User: The target is an HPr family phosphocarrier protein from Metabacillus: MIKKQFKMKPNTGIARLSAMLVIVSSRFSSKIELEYQGHKVNLKNSAQSLMELMDLKLYPGCQFLITVHGVDAYEALHTINVHIREAQAVKNSKKLVLLENVKLSL

The starting nanobody, numbered sequentially along its chain, is: QVQLQESGGGLVQAGGSLRLSCAASGTISSDNIMGWYRQAPGKERELVAGIASGGSTRYADSVKGRFTISRDNAKNTVYLQMNSLKPEDTAVYYCAVLELSRSYPYGLSDYWGQGTQVTVSS

Modelled complex:
């Protein structure tokens, strides 16, 4: 079991961040959970996870914890960290990640 | 492209009921949330109710116990049963579909209907 704390930057859309977390989490076999103010959300339940995340009412500047448990836990948390960082880098987030995804996929 | 067609709005007396329907056409990911928002004149659009494809629901506090959201996944149709209507429920009601974007950048695609007027008279 590994975990990391993250901070929402001011210009991060909560719906977009939440959708990204759910989509990225679906790529791994590990159990992936987000915790905020004592509330825990399983990120592996597709649209249900998205609704639960939006109900947390995260706000810019808040901190949340992601906990990962499983055989691919390191890869999952690393990938989540990369996507959170890129989603919060407003100017280049779309272009940069697209280019890197193409290189990694091929 | 997703297109949304709303129906069921109208004029009703306080304490009455209406049932809203919204049919989505086009290709929709199985991972979606359908729902209803409303906007009264001079006010911000607000969530009324949402339902995930897996059946989980969410309601605004102002409508809990009076409104019921449901969906028919085979028809890609969402319903809002509105009971015990109050004059403050008067608004344009918008159907919405939120779809997980699996193309980078990951996020939400949102689609909106044209809106249907609900007027609750005292």
């Amino acid at each position: 079991m590994i975990k990391k704390q993250f901070k929402m930057k001011p210009n991060t859309g909560i719906a977009r961040l939440s959708a990204m977390l759910v989509i990225v989490s679906s790529r791994f076999s590990s159990k992936i959970e987000l915790e905020y103010q004592g509330h825990k959300v399983n990120l592996k339940n597709s649209a249900q996870s998205l609704m639960e995340l939006m109900d947390l009412k995260l706000y810019p500047g808040c901190q949340f914890l992601i906990t990962v448990h499983g055989v691919d836990a390191y890869e999952a948390l690393h990938t989540i960290n990369v996507h959170i960082r890129e989603a919060q880098a407003v100017k280049n987030s779309k272009k940069l990640v697209l280019l890197e995804n193409v290189k990694l996929s091929l | 492209q997703v297109q949304l067609q709303e129906s069921g709005g109208g004029l009703v007396q306080a304490g009455g009921s209406l049932r809203l329907s919204c049919a989505a056409s086009g290709t929709i990911s199985s991972d979606n949330i359908m729902g209803w928002y409303r906007q009264a004149p001079g006010k911000e659009r607000e969530l009324v109710a949402g339902i995930a494809s897996g059946g989980s629901t969410r309601y605004a506090d102002s409508v809990k116990g009076r409104f019921t959201i449901s969906r028919d996944n085979a028809k890609n149709t969402v319903y809002l049963q509105m009971n015990s209507l109050k004059p403050e429920d008067t608004a344009v009601y918008y159907c919405a579909v939120l779809e997980l974007s699996r193309s980078y950048p990951y996020g939400l695609s949102d689609y909106w209907g044209q809106g249907t007027q609900v007027t609750v008279s005292s």

Model: All structures and effects described here come from computational prediction, and real binding may differ.

User: The binder's Ser53 in CDR2 grazes target Ala47, while Leu100 in CDR3 rests on target Ala19 and Ile23. Is p.Ser53Met/p.Leu100Val a gain or a loss for binding?

Model: Seemingly a large loss, so the starting design remains the baseline. The variant has no reliable predicted placement. Shorter valine may underfill a hydrophobic patch, or methionine may crowd the interface.

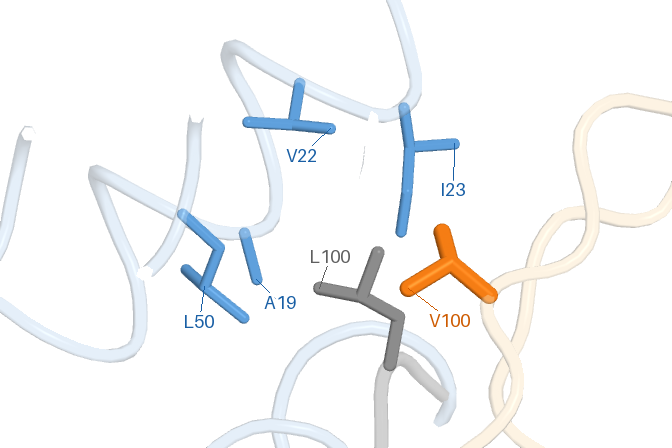
The p.Leu100Val replacement near target Ala19 and Ile23, with the old side chain gray, the new orange and target residues blue. The close-ups each come from a single predicted structure, whose polar contacts are dashed; only those that persist from model to model count as bonds in the text.

User: Binder Ser56 brushes target Gln48 and Met51, Ser101 brushes target Ile23, and Leu108 lies against target Ala19. Is p.Ser56Glu/p.Ser101Gly/p.Leu108Asp enhancing, neutral or detrimental?

Model: Strongly detrimental, by prediction, with the docking left uncertain. Burying aspartate against nonpolar Ala19 could be costly, though the other replacements may share the blame.

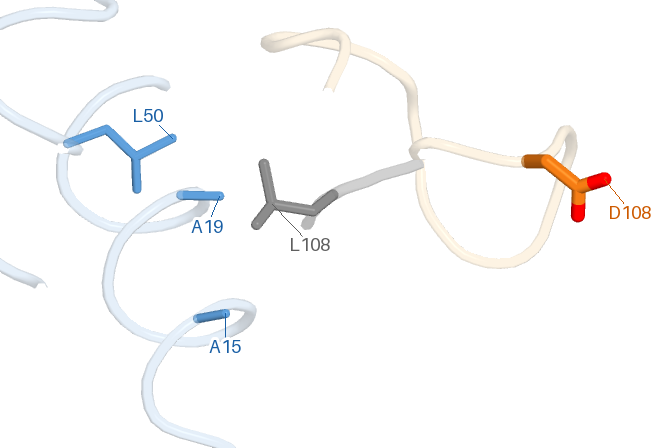
The p.Leu108Asp replacement, overlaid on the baseline pose, near target Ala15, Ala19 and Leu50.

User: Is p.Leu100Tyr favourable on its own, given the leucine's contacts with target Ala19 and Ile23?

Model: No, it is predicted to be highly unfavourable, and no convincing complex emerges. A rigid ring with a polar tip probably fits poorly against this stretch of helix.

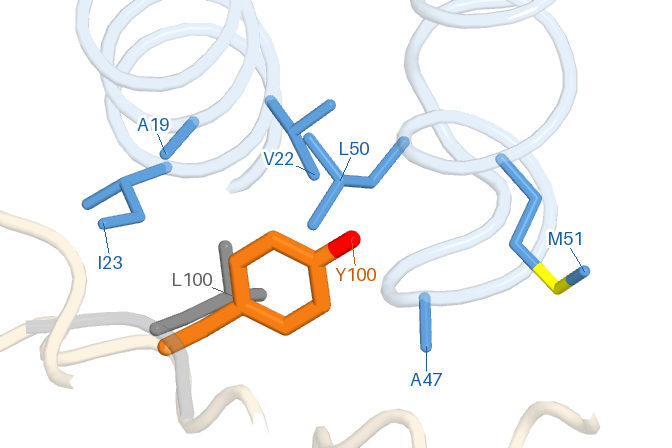
The p.Leu100Tyr replacement, overlaid on the baseline pose, near target Ala19, Ile23 and Leu50.

User: Binder Ile51 lightly touches target Met51, Arg102 grazes target Ile23 and Ser26, and Tyr104 grazes target Glu86. Would p.Ile51Gly/p.Arg102Lys/p.Tyr104Phe hurt the grip?

Model: Yes, predicted binding weakens and the placement becomes doubtful. Such faint contacts explain little, although glycine might loosen the support beneath CDR2.

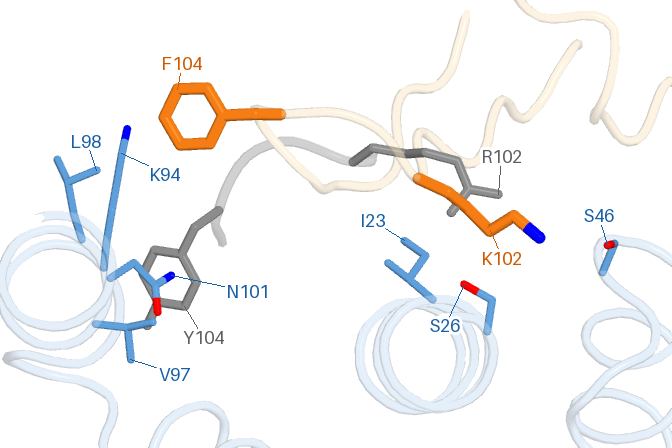
The p.Arg102Lys/p.Tyr104Phe replacements, overlaid on the baseline pose, with target residues including Ile23 and Ser26.

User: Does p.Ser56Phe, at the CDR2 serine skimming target Gln48 and Met51, weaken or strengthen the association?

Model: It strengthens the predicted association and becomes the baseline. Phe56 packs against target Gln48, Met51 and Glu52, and binder Ile33 gains contact with target Ala47. The ring likely covers methionine and the nonpolar stems of its neighbours, which serine can hardly reach.

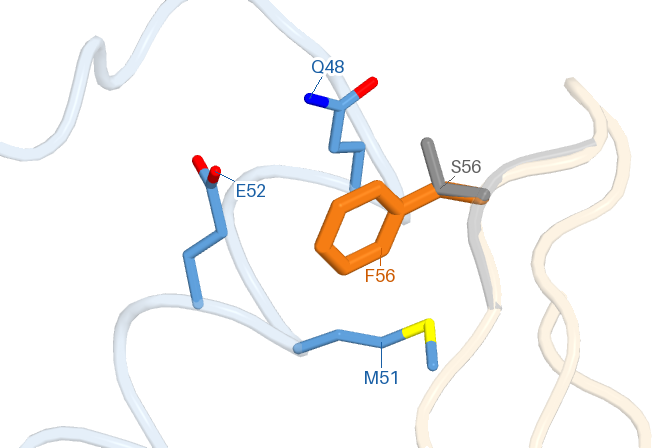
The p.Ser56Phe replacement beside target Gln48, Met51 and Glu52, with the old binder overlaid on the new pose.

User: Binder Tyr104 in CDR3 only skims target His83 and Glu86. Does p.Tyr104Arg reduce binding?

Model: No, predicted binding holds about level, and the baseline stays. Arginine finds no lasting partner, even with Glu86 nearby, while binder Tyr37 picks up target Leu104. The binder's position 104 seems to contribute little.

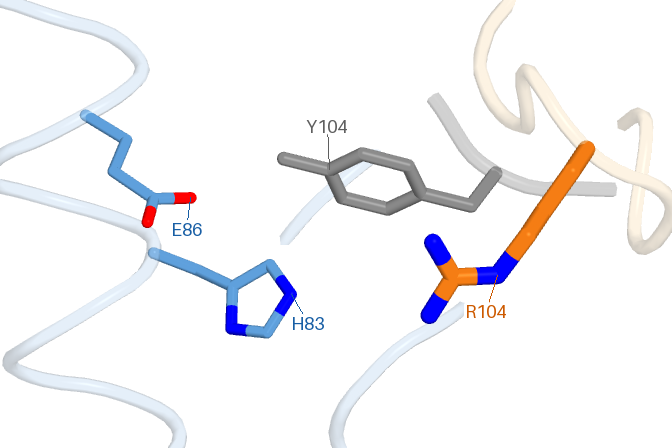
The p.Tyr104Arg replacement near target His83 and Glu86.

User: Binder Ile33 in CDR1 nestles against target Ala47, Leu50 and Met51, and binder Ala52 also meets Ala47. Is p.Ile33Trp/p.Ala52Tyr a gain or a loss?

Model: A large predicted loss, with no dependable binding arrangement. Two bulky rings probably overfill a spot where the chains already sit close.

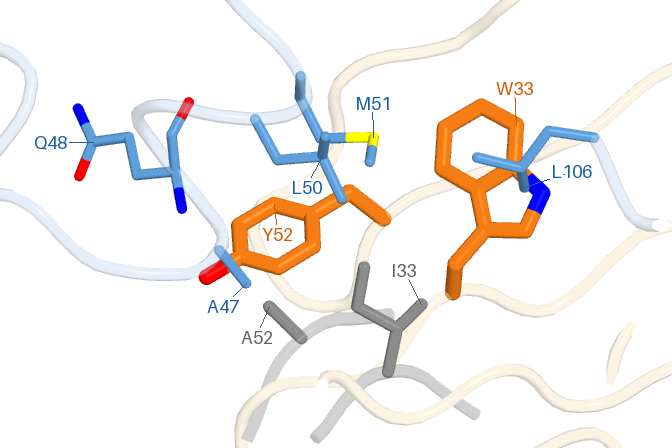
The p.Ile33Trp/p.Ala52Tyr replacements near target Ala47, Leu50 and Met51.

User: Binder Phe56 covers target Gln48, Met51 and Glu52, and Gly107 grazes target Ala19 and Ile23. How would you classify p.Phe56Val/p.Gly107Ala?

Model: As severely detrimental in the prediction, which leaves the binder's position unresolved. Valine lacks the ring's reach, and alanine may restrict a bend in CDR3; either could be responsible.

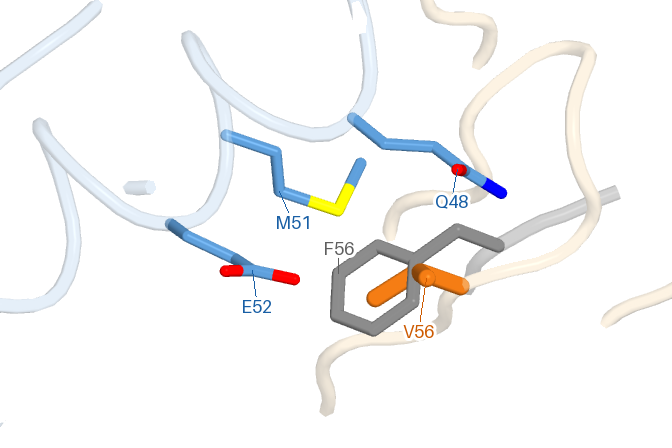
The p.Phe56Val replacement beside target Gln48, Met51 and Glu52.

User: With binder Ala52 against target Ala47 and Phe56 over target Gln48, Met51 and Glu52, is p.Ala52Leu/p.Phe56Ser favourable?

Model: No, it is expected to be very unfavourable, and the docking is unreliable. Serine gives up the ring, but the starting design docks with serine there, so crowding by Leu52 plausibly adds to the damage.

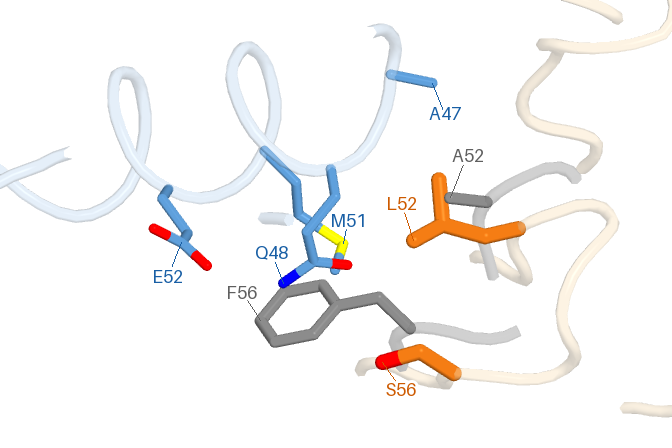
The p.Ala52Leu/p.Phe56Ser replacements near target Ala47, Gln48 and Met51.

User: Binder Leu100 contacts target Ala19 and Ile23, and Arg102 now hydrogen-bonds to target Ser26. Would p.Leu100Ile/p.Arg102Gln hurt the grip?

Model: Yes, modelled binding weakens. Ile100 adds target Val22 and Leu50 to its contacts, but Gln102 merely brushes target Ile23. Losing the Ser26 bond may outweigh the extra packing, or isoleucine's branching may fit less well.

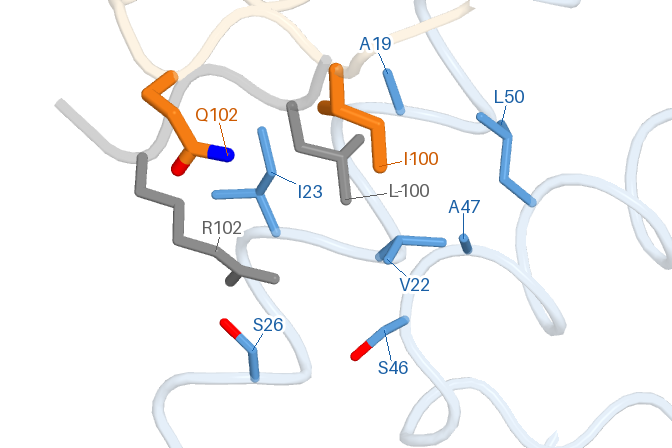
The p.Leu100Ile/p.Arg102Gln replacements near target Ala19, Val22, Ile23 and Ser26.

User: Binder Asp31 hydrogen-bonds to the backbone of target Ala47, and Leu98 leans on target Leu106. Does p.Asp31Met/p.Leu98Asp weaken or strengthen the association?

Model: It greatly weakens the predicted association, leaving no trustworthy pose. Methionine cannot replace that hydrogen bond, and aspartate suits a leucine partner poorly, so both may contribute.

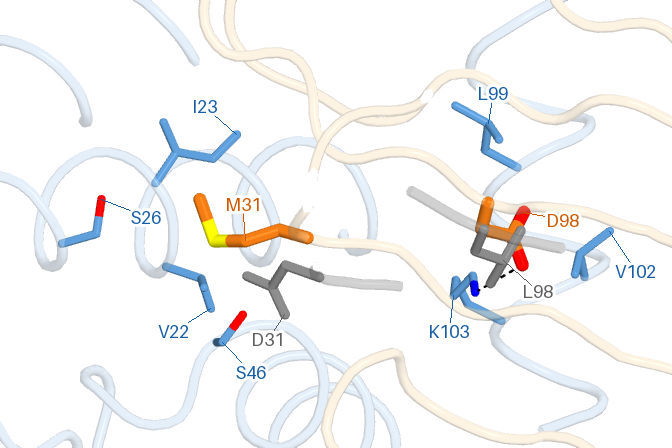
The p.Asp31Met/p.Leu98Asp replacements, with target residues including Ser46, Val102 and Lys103.

User: Does p.Leu98Tyr, at that same CDR3 contact with target Leu106, reduce binding?

Model: Yes, it reduces predicted binding. Tyrosine meets target Val102 and Leu104 instead. The target's tail may settle less comfortably against the larger ring, though the contacts alone don't explain the drop.

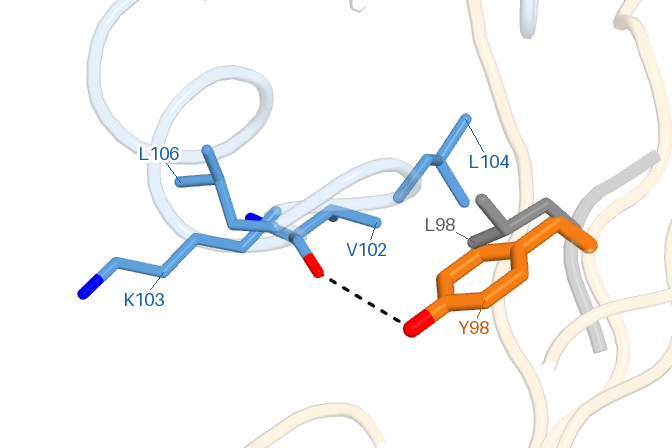
The p.Leu98Tyr replacement near target Val102, Leu104 and Leu106.

User: Binder Ser101 grazes target Ile23, Arg102 bonds to target Ser26, and Asp110 forms a salt bridge with target Lys103. Is p.Ser101Asp/p.Arg102His/p.Asp110Tyr a gain or a loss?

Model: A predicted gain, and the new baseline. His102 keeps the Ser26 bond and packs against Ile23. Asp101 still only grazes Ile23, and Tyr110 gives up the salt bridge, just brushing target Glu100. Binder Leu100 gains target Leu50, Pro105 gains target His83, and Tyr106 moves from target Ile23 and Val24 to Arg16. CDR3 may be better seated overall, but no single replacement can claim the credit.

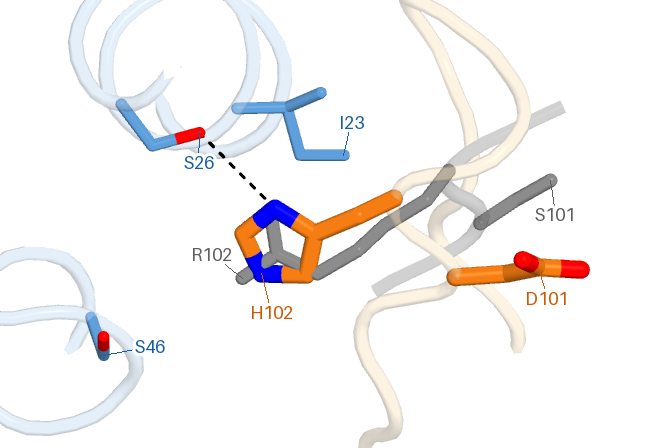
The p.Ser101Asp/p.Arg102His replacements near target Ile23, Ser26 and Ser46.

User: Binder Phe56 spans target Gln48, Met51 and Glu52, while Tyr110 skims target Glu100. How would you classify p.Phe56Thr/p.Tyr110Asp?

Model: Detrimental, according to the prediction. Threonine retains only Gln48, Asp110 finds no stable partner, and binder His102 loses its bond to target Ser26. Uncovering Met51 is a plausible cost, though not separable from the other replacement.

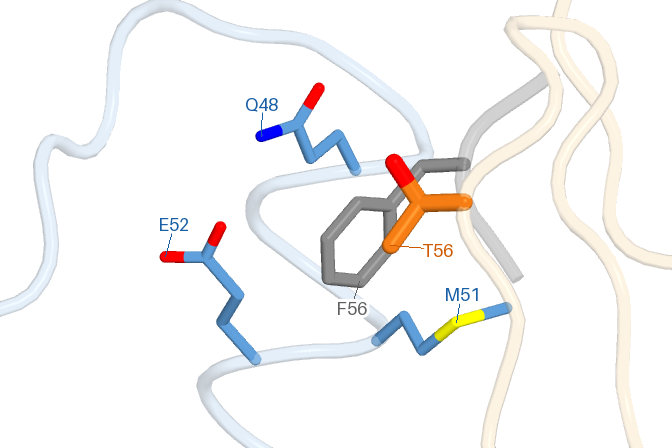
The p.Phe56Thr replacement beside target Gln48, Met51 and Glu52.

User: Binder Asp31 engages target Ser46 and Ala47, Ile33 meets target Ala47, Leu50 and Met51, and Pro105 rests on target His83. Is p.Asp31Asn/p.Ile33His/p.Pro105Leu favourable?

Model: No, it is predicted to be far worse, with no clear docking. Polar histidine on a hydrophobic patch is one suspect, alongside a weaker hydrogen bond from asparagine and a looser loop without proline.

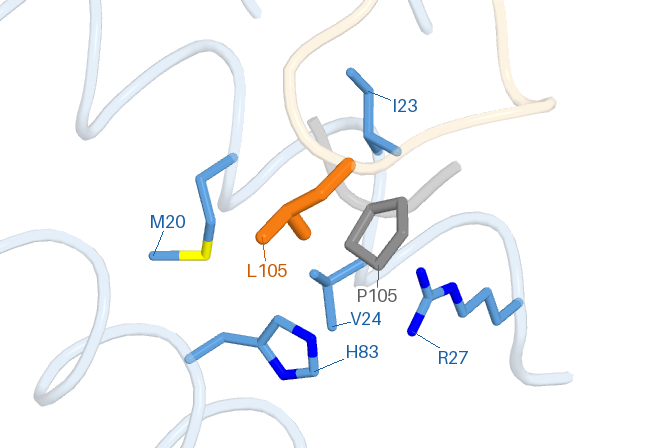
The p.Pro105Leu replacement near target Val24, Arg27 and His83.

User: Would p.Pro105Phe alone, at that contact with target His83, hurt the grip?

Model: No, binding is expected to hold steady, and the baseline keeps proline. Phenylalanine reaches target Val24 and Arg27 as well as His83, and binder His102 gains a backbone hydrogen bond to Arg27. The added contact may only offset the loss of proline's rigidity.

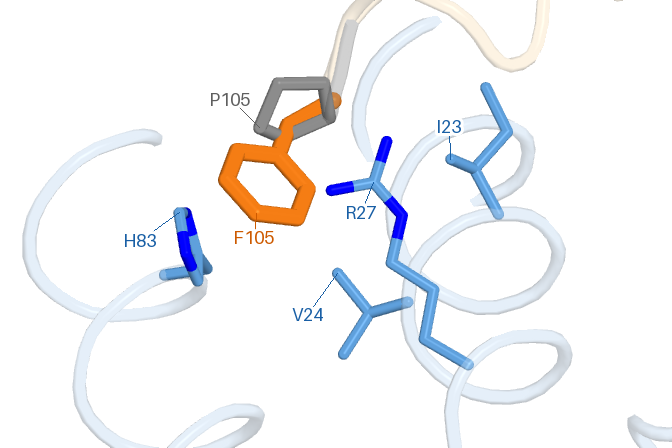
The p.Pro105Phe replacement near target Val24, Arg27 and His83.

User: Binder Asp101 hardly touches target Ile23. Does p.Asp101Ser weaken or strengthen the association?

Model: It weakens the computed association. Serine touches just as little, but the binder's neighbouring contacts rearrange: His102 loses target Ser26, Pro105 loses target His83, and Tyr106 trades target Arg16 for Ile23 and Arg27. Aspartate therefore seems to help indirectly, perhaps by shaping CDR3.

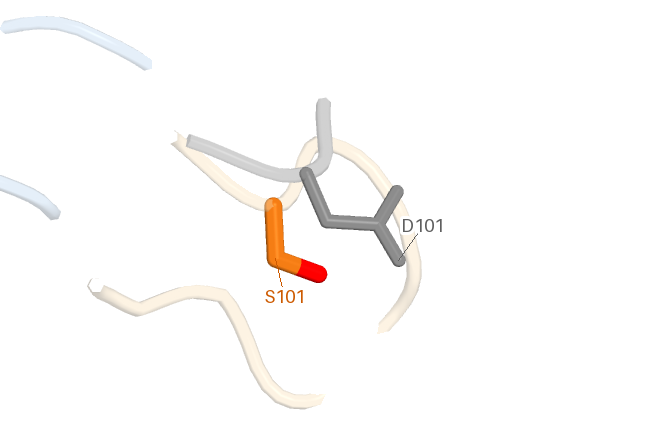
The p.Asp101Ser replacement, with no target residue close enough to be drawn.

User: Binder Tyr104 grazes target Ile23 and Arg27. Tyr106 packs against target Arg16, Met20 and Ala87 and hydrogen-bonds to the backbone of target His83 and Ala87. Does p.Tyr104Arg/p.Tyr106Phe reduce binding?

Model: No, predicted binding increases, and this becomes the baseline. Arg104 remains peripheral. Phe106 forfeits the hydrogen bonds but adds packing against target His83 and Glu86, perhaps seating better without a hydroxyl to bury. The arginine was neutral on an earlier baseline, making phenylalanine the likelier contributor, though it is not tried alone.

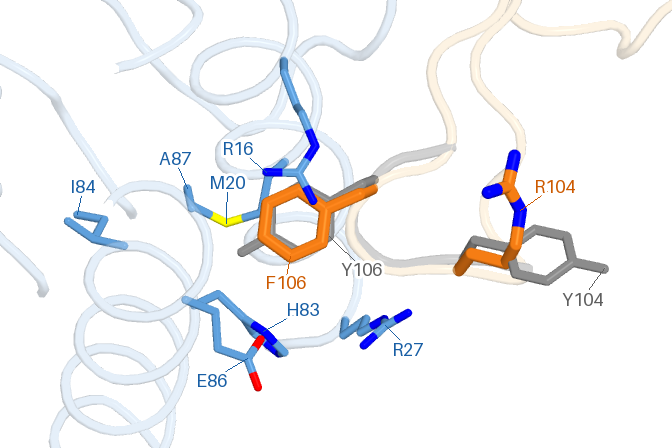
The p.Tyr104Arg/p.Tyr106Phe replacements near target Arg16, Met20, Arg27, His83 and Ala87.

User: Which design is best overall?

Model: The one carrying p.Ser56Phe/p.Ser101Asp/p.Arg102His/p.Tyr104Arg/p.Tyr106Phe/p.Asp110Tyr, which has a confidently modelled interface and is predicted to bind far better than the start: QVQLQESGGGLVQAGGSLRLSCAASGTISSDNIMGWYRQAPGKERELVAGIASGGFTRYADSVKGRFTISRDNAKNTVYLQMNSLKPEDTAVYYCAVLELDHSRPFGLSYYWGQGTQVTVSS

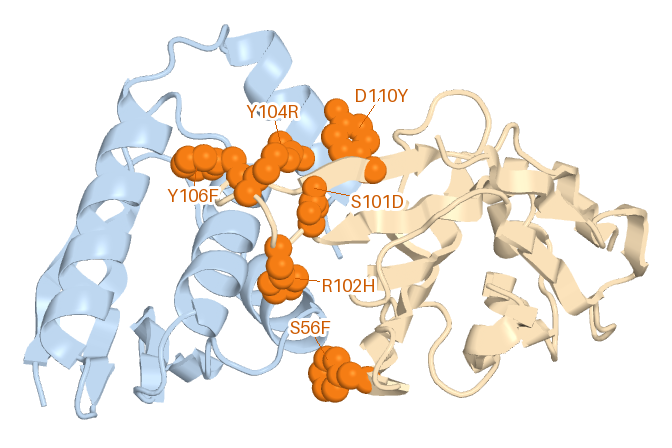
The whole final complex, with the target pale blue, the binder pale orange and side chains that differ from the start as orange spheres.

User: What does this target want from a binder?

Model: The predictions favor closely fitted nonpolar side chains on its helices. Around target Ala47 to Glu52, that means an aromatic ring at binder position 56, with compact Ile33 and Ala52. Binder Asp31 and Arg58 flank this patch, bonding to the backbone of target Ala47 and forming a salt bridge with target Asp55, respectively.

In CDR3, they favor leucines at 100 and 108 against target Ala19, histidine at 102 bridging target Ile23 and Ser26, and phenylalanine at 106 between target Met20 and Ala87, with Asp101 apparently supporting the loop. Binder Leu98 and Tyr110 meet Leu104 in the target's tail, while binder positions 104 and 105 tolerate some change.

They disfavor tyrosine at binder position 98 or 100. Less certainly, since these replacements come in combinations, they argue against bulk at 33 or 52, small side chains at 56, and charge at 98 or 108. Extra contacts alone do not ensure better predicted binding.